# Shaping a minibinder against Ala-tRNA(Pro) deacylase

The target was Ala-tRNA(Pro) deacylase from Rhodospirillales.

Target sequence: MTPETLLQALADFGIEARTIHHPAVFTVAESRALRGELPGAHSKNLFLRAAKGEGFFLAVLEEHRQASVNALARAAGWPKVRMASAEELRATLGVEPGSVTPFGLVNAPPGGVGVVLDAALADAPGLAWFHPLVNTASTGLRPADLLRFLAARGHVVRVLDLDAPALA

Starting binder sequence: GPVSEATIVAFFERMYELIQAGRTEEARALKALLKALLLRSVREEKADEGASEEELREAVREIMENVLANHFGPNPAIFVDPDQ

This is the structural model for those sequences.
Amino acid sequence: MTPETLLQALADFGIEARTIHHPAVFTVAESRALRGELPGAHSKNLFLRAAKGEGFFLAVLEEHRQASVNALARAAGWPKVRMASAEELRATLGVEPGSVTPFGLVNAPPGGVGVVLDAALADAPGLAWFHPLVNTASTGLRPADLLRFLAARGHVVRVLDLDAPALA
Amino acid sequence: GPVSEATIVAFFERMYELIQAGRTEEARALKALLKALLLRSVREEKADEGASEEELREAVREIMENVLANHFGPNPAIFVDPDQ
Repeated sequence: MTPETLLQALADFGIEARTIHHPAVFTVAESRALRGELPGAHSKNLFLRAAKGEGFFLAVLEEHRQASVNALARAAGWPKVRMASAEELRATLGVEPGSVTPFGLVNAPPGGVGVVLDAALADAPGLAWFHPLVNTASTGLRPADLLRFLAARGHVVRVLDLDAPALA
Repeated sequence: GPVSEATIVAFFERMYELIQAGRTEEARALKALLKALLLRSVREEKADEGASEEELREAVREIMENVLANHFGPNPAIFVDPDQ
């Protein structure tokens, strides 16, 4: 899918979404400057692979979340992980580095990526913001609408409470 | 001694600036320096544990990935180079 066909698919599904365009955002500082003009919850997204063997995982986190990557993996019930390569990201989610997003799951087969969503995002009262397959735009929608959209495309997303005591 | 999280963040911020300016060779050199500093720090910390070279490199990778995950936006994969 392209950004345009993604946005059309959201509209066709009946989702009320807001999309804004901006310069590419690569750092928390750049995102924070943009956030001062956008109400709602903001995310950071980690595309991970099993450290040994096969398996891909996506962690969709509230942007201020502080955690070790492998403490997160243990809490999610995943094997030990590391960050996936740019090539693995492109092949699996169809996006470039800097543009990781749960919307990339539209390019992945159901069950091909283990997915968790930070409860802090899932429970957000307004919009949550994600890249629409490019890092030059941000799309805001209700977290429940994101979950409905992904579920309709066969993706199971687990909501994870990361404020519970860490296993690590 | 130990390398602070703030120092690691500063390295990544500078690397990002260099990449944005098209100065990718300088960014790569800075990453190699950070890796070397972290490796020395981890080796000293784990000297009495008999850690293998592979275990030390994995510890360095985990430190770097944790700082990237906590401080850098939509996905820090742009700083992860398979050749490095």

All structures and effects on binding described here were computed, not measured.

## Helix 3 and its neighbours

The first mutant changed Asn70 to Val in the binder's helix 3, a predicted setback against the starting design, which remained the reference. Asn70 had rested against target Gln66 and hydrogen-bonded to the backbone of target Ala67, while its own backbone bonded to target Lys44. The mutant could not be placed reliably on the target. Valine has no side-chain polar group and is a modest helix former, and either property may have mattered.

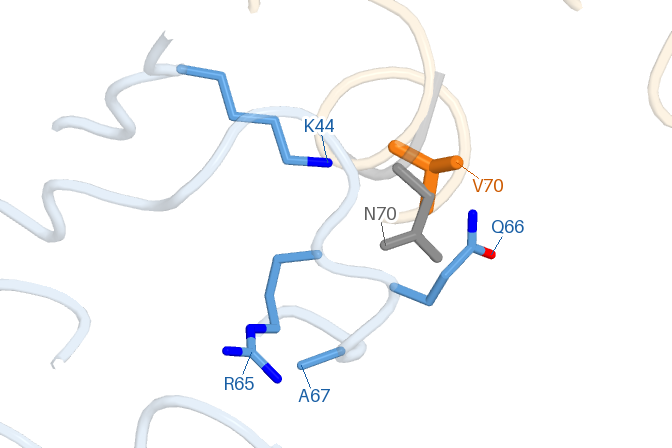
Binder Asn70 to Val, with the old side chain in gray, the new one in orange, and target Lys44, Arg65, Gln66 and Ala67 in blue. Each close-up shows one of several predicted models, with close polar atoms joined by dashes; the description keeps to bonds found in a majority of the models.

Once Glu58 to Tyr was made earlier in helix 3, the modelled interaction was undermined. Glu58 had only grazed target Lys80, and the mutant's binding mode was uncertain, so the contacts explained little. Trading a negative charge for a bulky ring near a lysine was one possible cost.

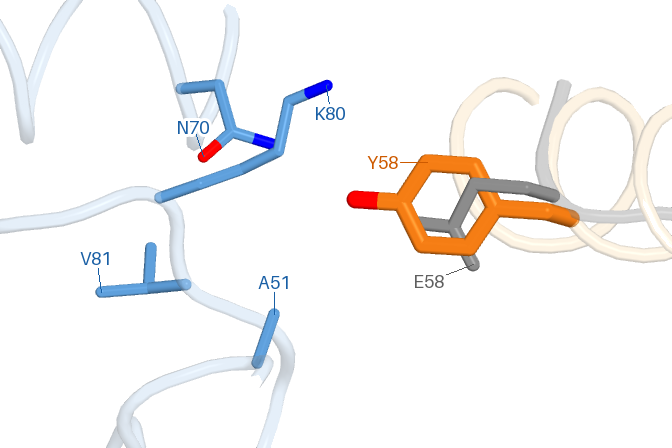
Binder Glu58 to Tyr, near target Ala51, Asn70, Lys80 and Val81.

Glu62 to Leu, Glu65 to Thr and Phe72 to Trp, all in helix 3, were together expected to lower affinity. In the reference, Glu62 formed a salt bridge with target Lys80, and Phe72 leaned on target Thr27. Glu65 lay against target Arg82 and Met83, bonding to the latter's backbone. No dependable complex emerged for the mutant. Removing two acids beside basic target residues may have hurt, but so may the larger ring.

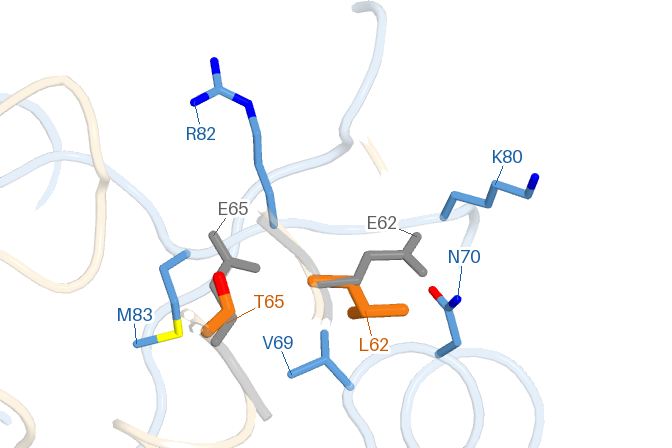
Binder Glu65 to Thr and Glu62 to Leu, with target Val69, Lys80, Arg82 and Met83.

For Glu62 to Arg and His71 to Glu in helix 3, combined with Asn75 to Leu in helix 4, the prediction was a large setback. Arginine put a positive charge where the binder had paired with target Lys80. His71 had only brushed target Val28, while Asn75 had sat against target Val100. Charge repulsion was a plausible cause, but with three mutations and no trustworthy arrangement of the complex, none could be singled out.

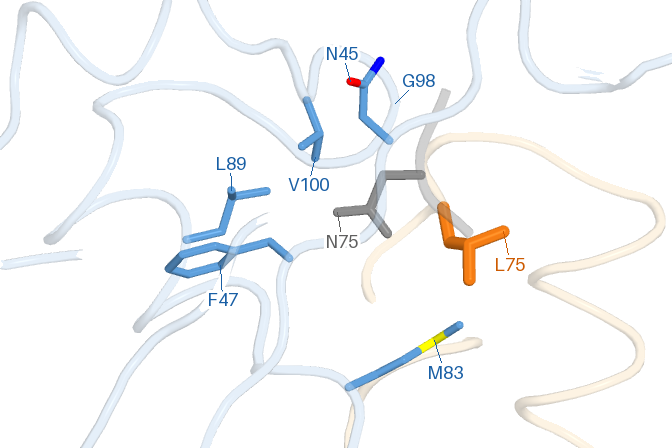
Binder Asn75 to Leu, overlaid on the earlier design's pose, with target Asn45, Phe47, Met83, Gly98 and Val100.

With Arg61 to Glu, Glu62 to Gln and Asn70 to Leu made in helix 3, the computed interaction was severely undermined. Reversing the charge at position 61 might have relieved repulsion from target Arg82. However, glutamine could not keep the salt bridge to target Lys80, nor leucine the side-chain bond to target Ala67. The binder's placement was again unresolved, and the starting design stayed the reference.

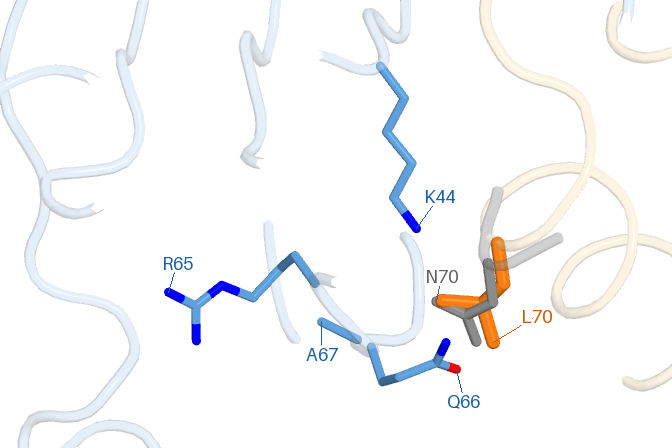
Binder Asn70 to Leu, beside target Lys44, Arg65, Gln66 and Ala67.

## Helices 1 and 3 along the target surface

Asn66 to Asp in the binder's helix 3 was expected to raise affinity, and this mutant became the reference. Like asparagine, aspartate lay against target Ser68 and hydrogen-bonded to the backbone of target Val69. A carboxylate of nearly the same shape may have been a better acceptor for a backbone NH. Farther along, binder Asn75 gained a bond to the backbone of target Gly98.

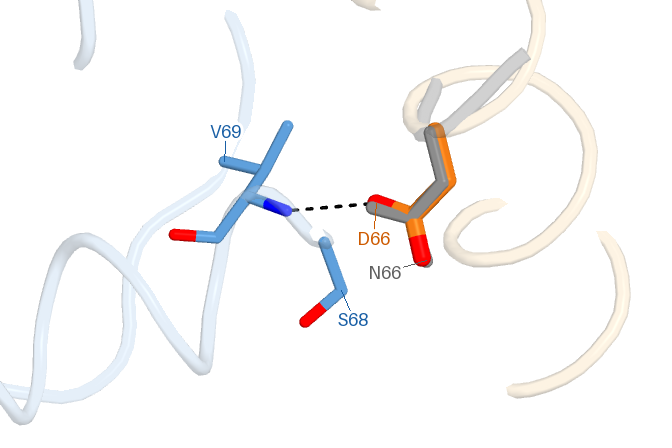
Binder Asn66 to Asp, with target Ser68 and Val69.

The predicted verdict on Tyr16 to Met in helix 1, with Arg61 to Ala and Glu62 to Ile in helix 3, was neutral, and they were not kept. Methionine preserved tyrosine's contact with target Phe26. Ile62 gave up the salt bridge to target Lys80, but Ala61 removed a like charge beside target Arg82, which now paired with binder Glu65. Binder Asn75 switched its bond from target Gly98 to the backbone of target Val25. Gains and losses may have cancelled.

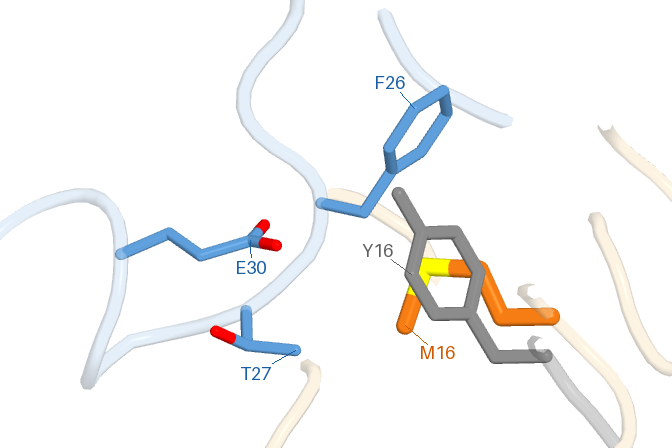
Binder Tyr16 to Met, near target Phe26, Thr27 and Glu30.

Once Ala69 to Glu was introduced in helix 3, the predicted interaction was greatly weakened. Alanine had nestled against target Leu46, its backbone bonded to target Lys44. The mutant had no credible docked position, probably because a long, charged side chain did not fit a hydrophobic spot suited to a methyl group.

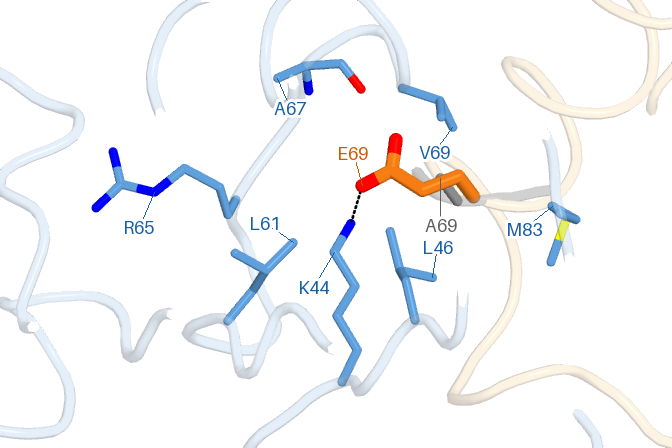
Binder Ala69 to Glu, among target Lys44, Leu46, Leu61, Val69 and Met83.

Arg61 to Leu in helix 3 was expected to leave affinity intact, and the reference stood. Leucine removed the like charge near target Arg82 but also most of the contact with it. Binder Leu68 came to rest on target Met83, while binder Asn75 lost its bond to target Gly98. Relieving this repulsion seemed to offer little net benefit.

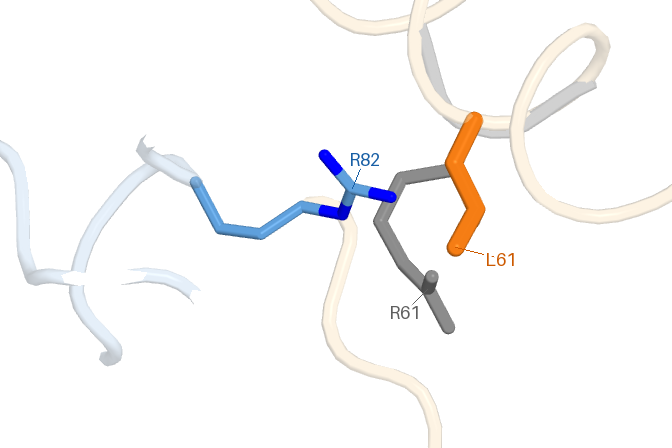
Binder Arg61 to Leu, beside target Arg82.

## Around the loop into helix 4

Pro74 to Asp, in the loop between helices 3 and 4, amounted to a large predicted improvement and was carried forward. Proline had only skimmed target Lys44, Asn45, Val100 and His131. Aspartate hydrogen-bonded to the backbone and side chain of target Asn45 and to target His131. It also fitted against target Gly98 and Val100, making a backbone-to-backbone bond with the glycine.

Elsewhere, binder Glu58 paired with target Arg82, binder Phe72 reached target Phe26, and binder Asn75 left target Gly98 to bond with the backbone of that phenylalanine. The gain probably came from satisfying polar groups that proline, with neither a polar side chain nor a backbone NH, had left unused.

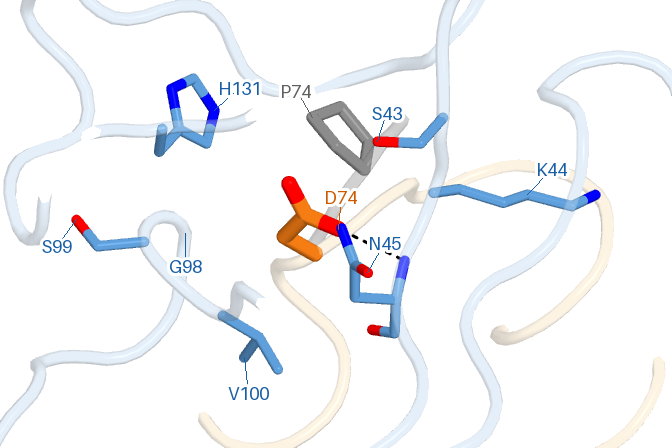
Binder Pro74 to Asp, with target Lys44, Asn45, Gly98, Val100 and His131.

After Tyr16 to Phe in helix 1, Phe72 to Leu in helix 3 and Asp74 to Asn in the loop, the modelled interaction was sharply undermined. Phe16 still met target Phe26, but Leu72 lost that ring and kept only target Thr27. Asn74 retained bonds to target Asn45 and Gly98 while losing target His131 and Val100, and binder Asn75 shifted from target Phe26 toward Met83 and Gly98. The missing charge, the thinner packing around target Phe26, or both could have been responsible.

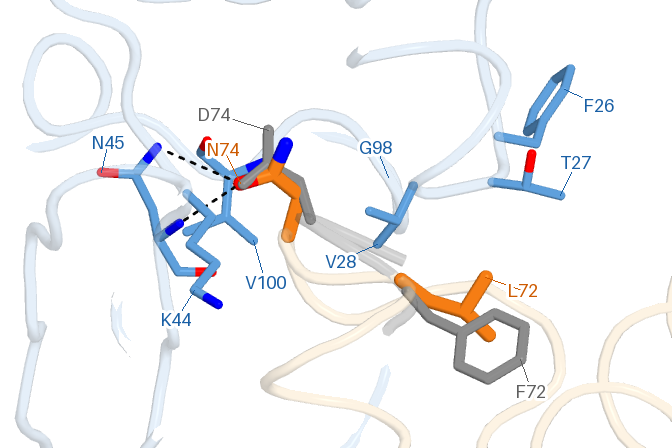
Binder Asp74 to Asn and Phe72 to Leu, with target Phe26, Thr27, Asn45, Gly98 and Val100.

Ile78 to Ala in the binder's helix 4 was expected to reduce affinity and was dropped. Alanine still touched target Pro97, but neighbouring binder Ala77 lost contact with target Ala86. The larger isoleucine probably buried more hydrophobic surface and helped seat this short helix.

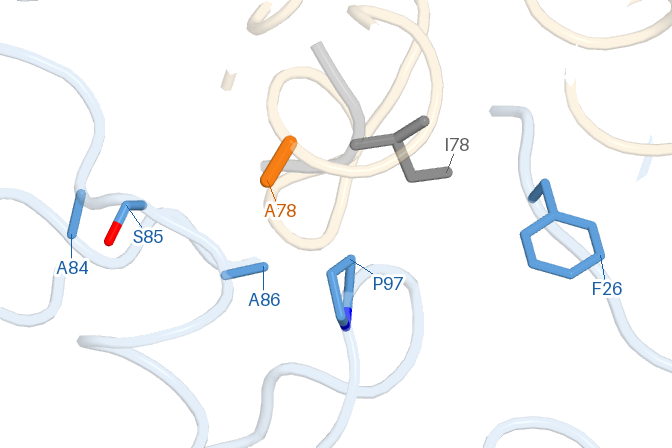
Binder Ile78 to Ala, near target Phe26, Ala86 and Pro97.

For Gln20 to Arg in helix 1, Glu65 to Asp in helix 3 and Pro76 to Ala in helix 4, the computed result was an improvement, and all three entered the reference. Position 20 had no consistent target contact before or after. Asp65 kept its packing and hydrogen bond with target Met83 but no longer lay against target Arg82, and Ala76 met that methionine as proline had. Binder Asn75 gained a bond to the backbone of target Val25, while binder Ala69 lost its bond to target Lys44. The smaller residues at 65 and 76 may have let the helices settle better, though no mutation was tested alone.

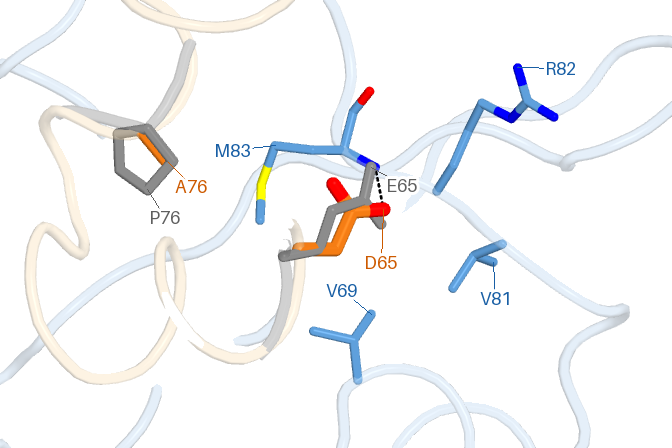
Binder Glu65 to Asp and Pro76 to Ala, with target Val69, Val81, Arg82 and Met83.

## The rim of the interface

Once Thr24 to Ile in helix 2, Ala59 to Leu in helix 3 and Asp81 to Ser in the tail were made, the predicted interaction stayed much as in the reference, so they were not retained. Positions 24 and 59 had no lasting contact with the target in either form. Ser81 picked up a faint contact with target Ser85, and binder Pro82 met target Glu87. These peripheral touches apparently added little.

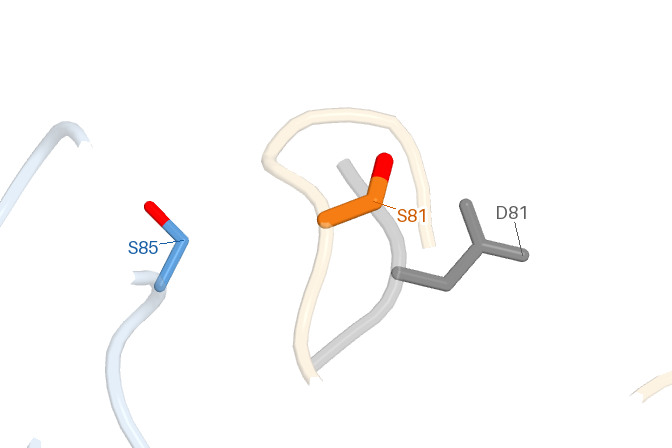
Binder Asp81 to Ser, beside target Ser85.

## The site between target Asn45 and Gly98

Asp74 to Leu in the binder's loop was expected to lower affinity. Leucine kept the backbone-to-backbone bond with target Gly98 and pressed against target Asn45, Gly98 and Val100, but both hydrogen bonds to that asparagine disappeared. Nonpolar contact seemed unable to replace them.

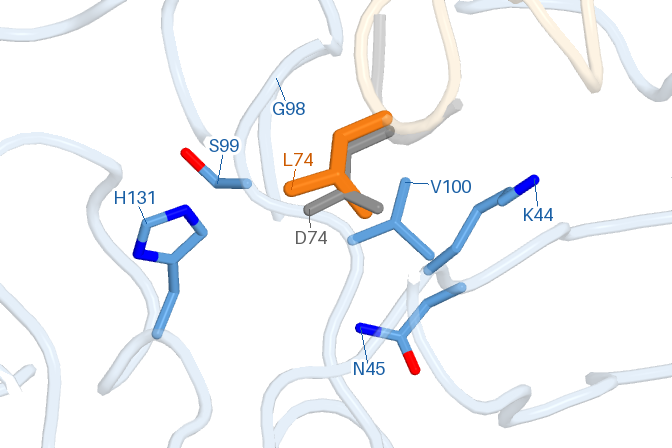
Binder Asp74 to Leu, with target Asn45, Gly98, Val100 and His131.

Asp74 to Val, a smaller substitution at the same loop position, was also a predicted setback. Valine made the same contacts as leucine and lost the same bonds to target Asn45. Similar results from two side-chain sizes pointed to missing polar chemistry more than to bulk, and Asp74 stayed.

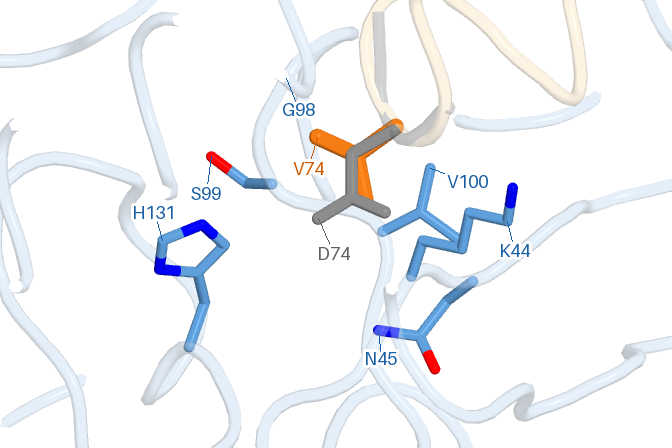
Binder Asp74 to Val, with target Asn45, Gly98, Val100 and His131.

## The interface as a whole

The best design carried Gln20 to Arg, Glu65 to Asp, Asn66 to Asp, Pro74 to Asp and Pro76 to Ala. It was predicted to bind far better than the starting design, with a confidently modelled interface.

Final binder sequence: GPVSEATIVAFFERMYELIRAGRTEEARALKALLKALLLRSVREEKADEGASEEELREAVREIMDDVLANHFGDNAAIFVDPDQ

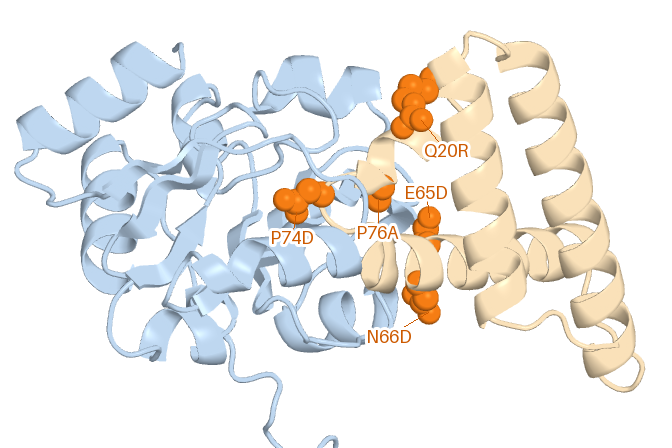
The final complex, with the target in pale blue, the binder in pale orange and side chains that differ from the start as orange spheres.

The predictions favored short acidic side chains bonded to the target's backbone. The clearest case was binder Asp74 at target Asn45, followed by Asp66 at target Val69. Asp65 at target Met83 fitted the pattern, although it succeeded only in combination. They also favored keeping a small Ala69 against target Leu46, a polar Asn70 at target Ala67 and a sizeable hydrophobic Ile78 on target Pro97. Binder Tyr16, Phe72, Asn75, Ile78 and Phe79 surrounded target Phe26, though their separate contributions were mostly untested.

Binder position 61 and the rim tolerated change without predicted gain. The changes to avoid, by these predictions, were aliphatic residues at binder positions 70 and 74, a long charged residue at 69, tyrosine at 58 and trimming the side chain at 78.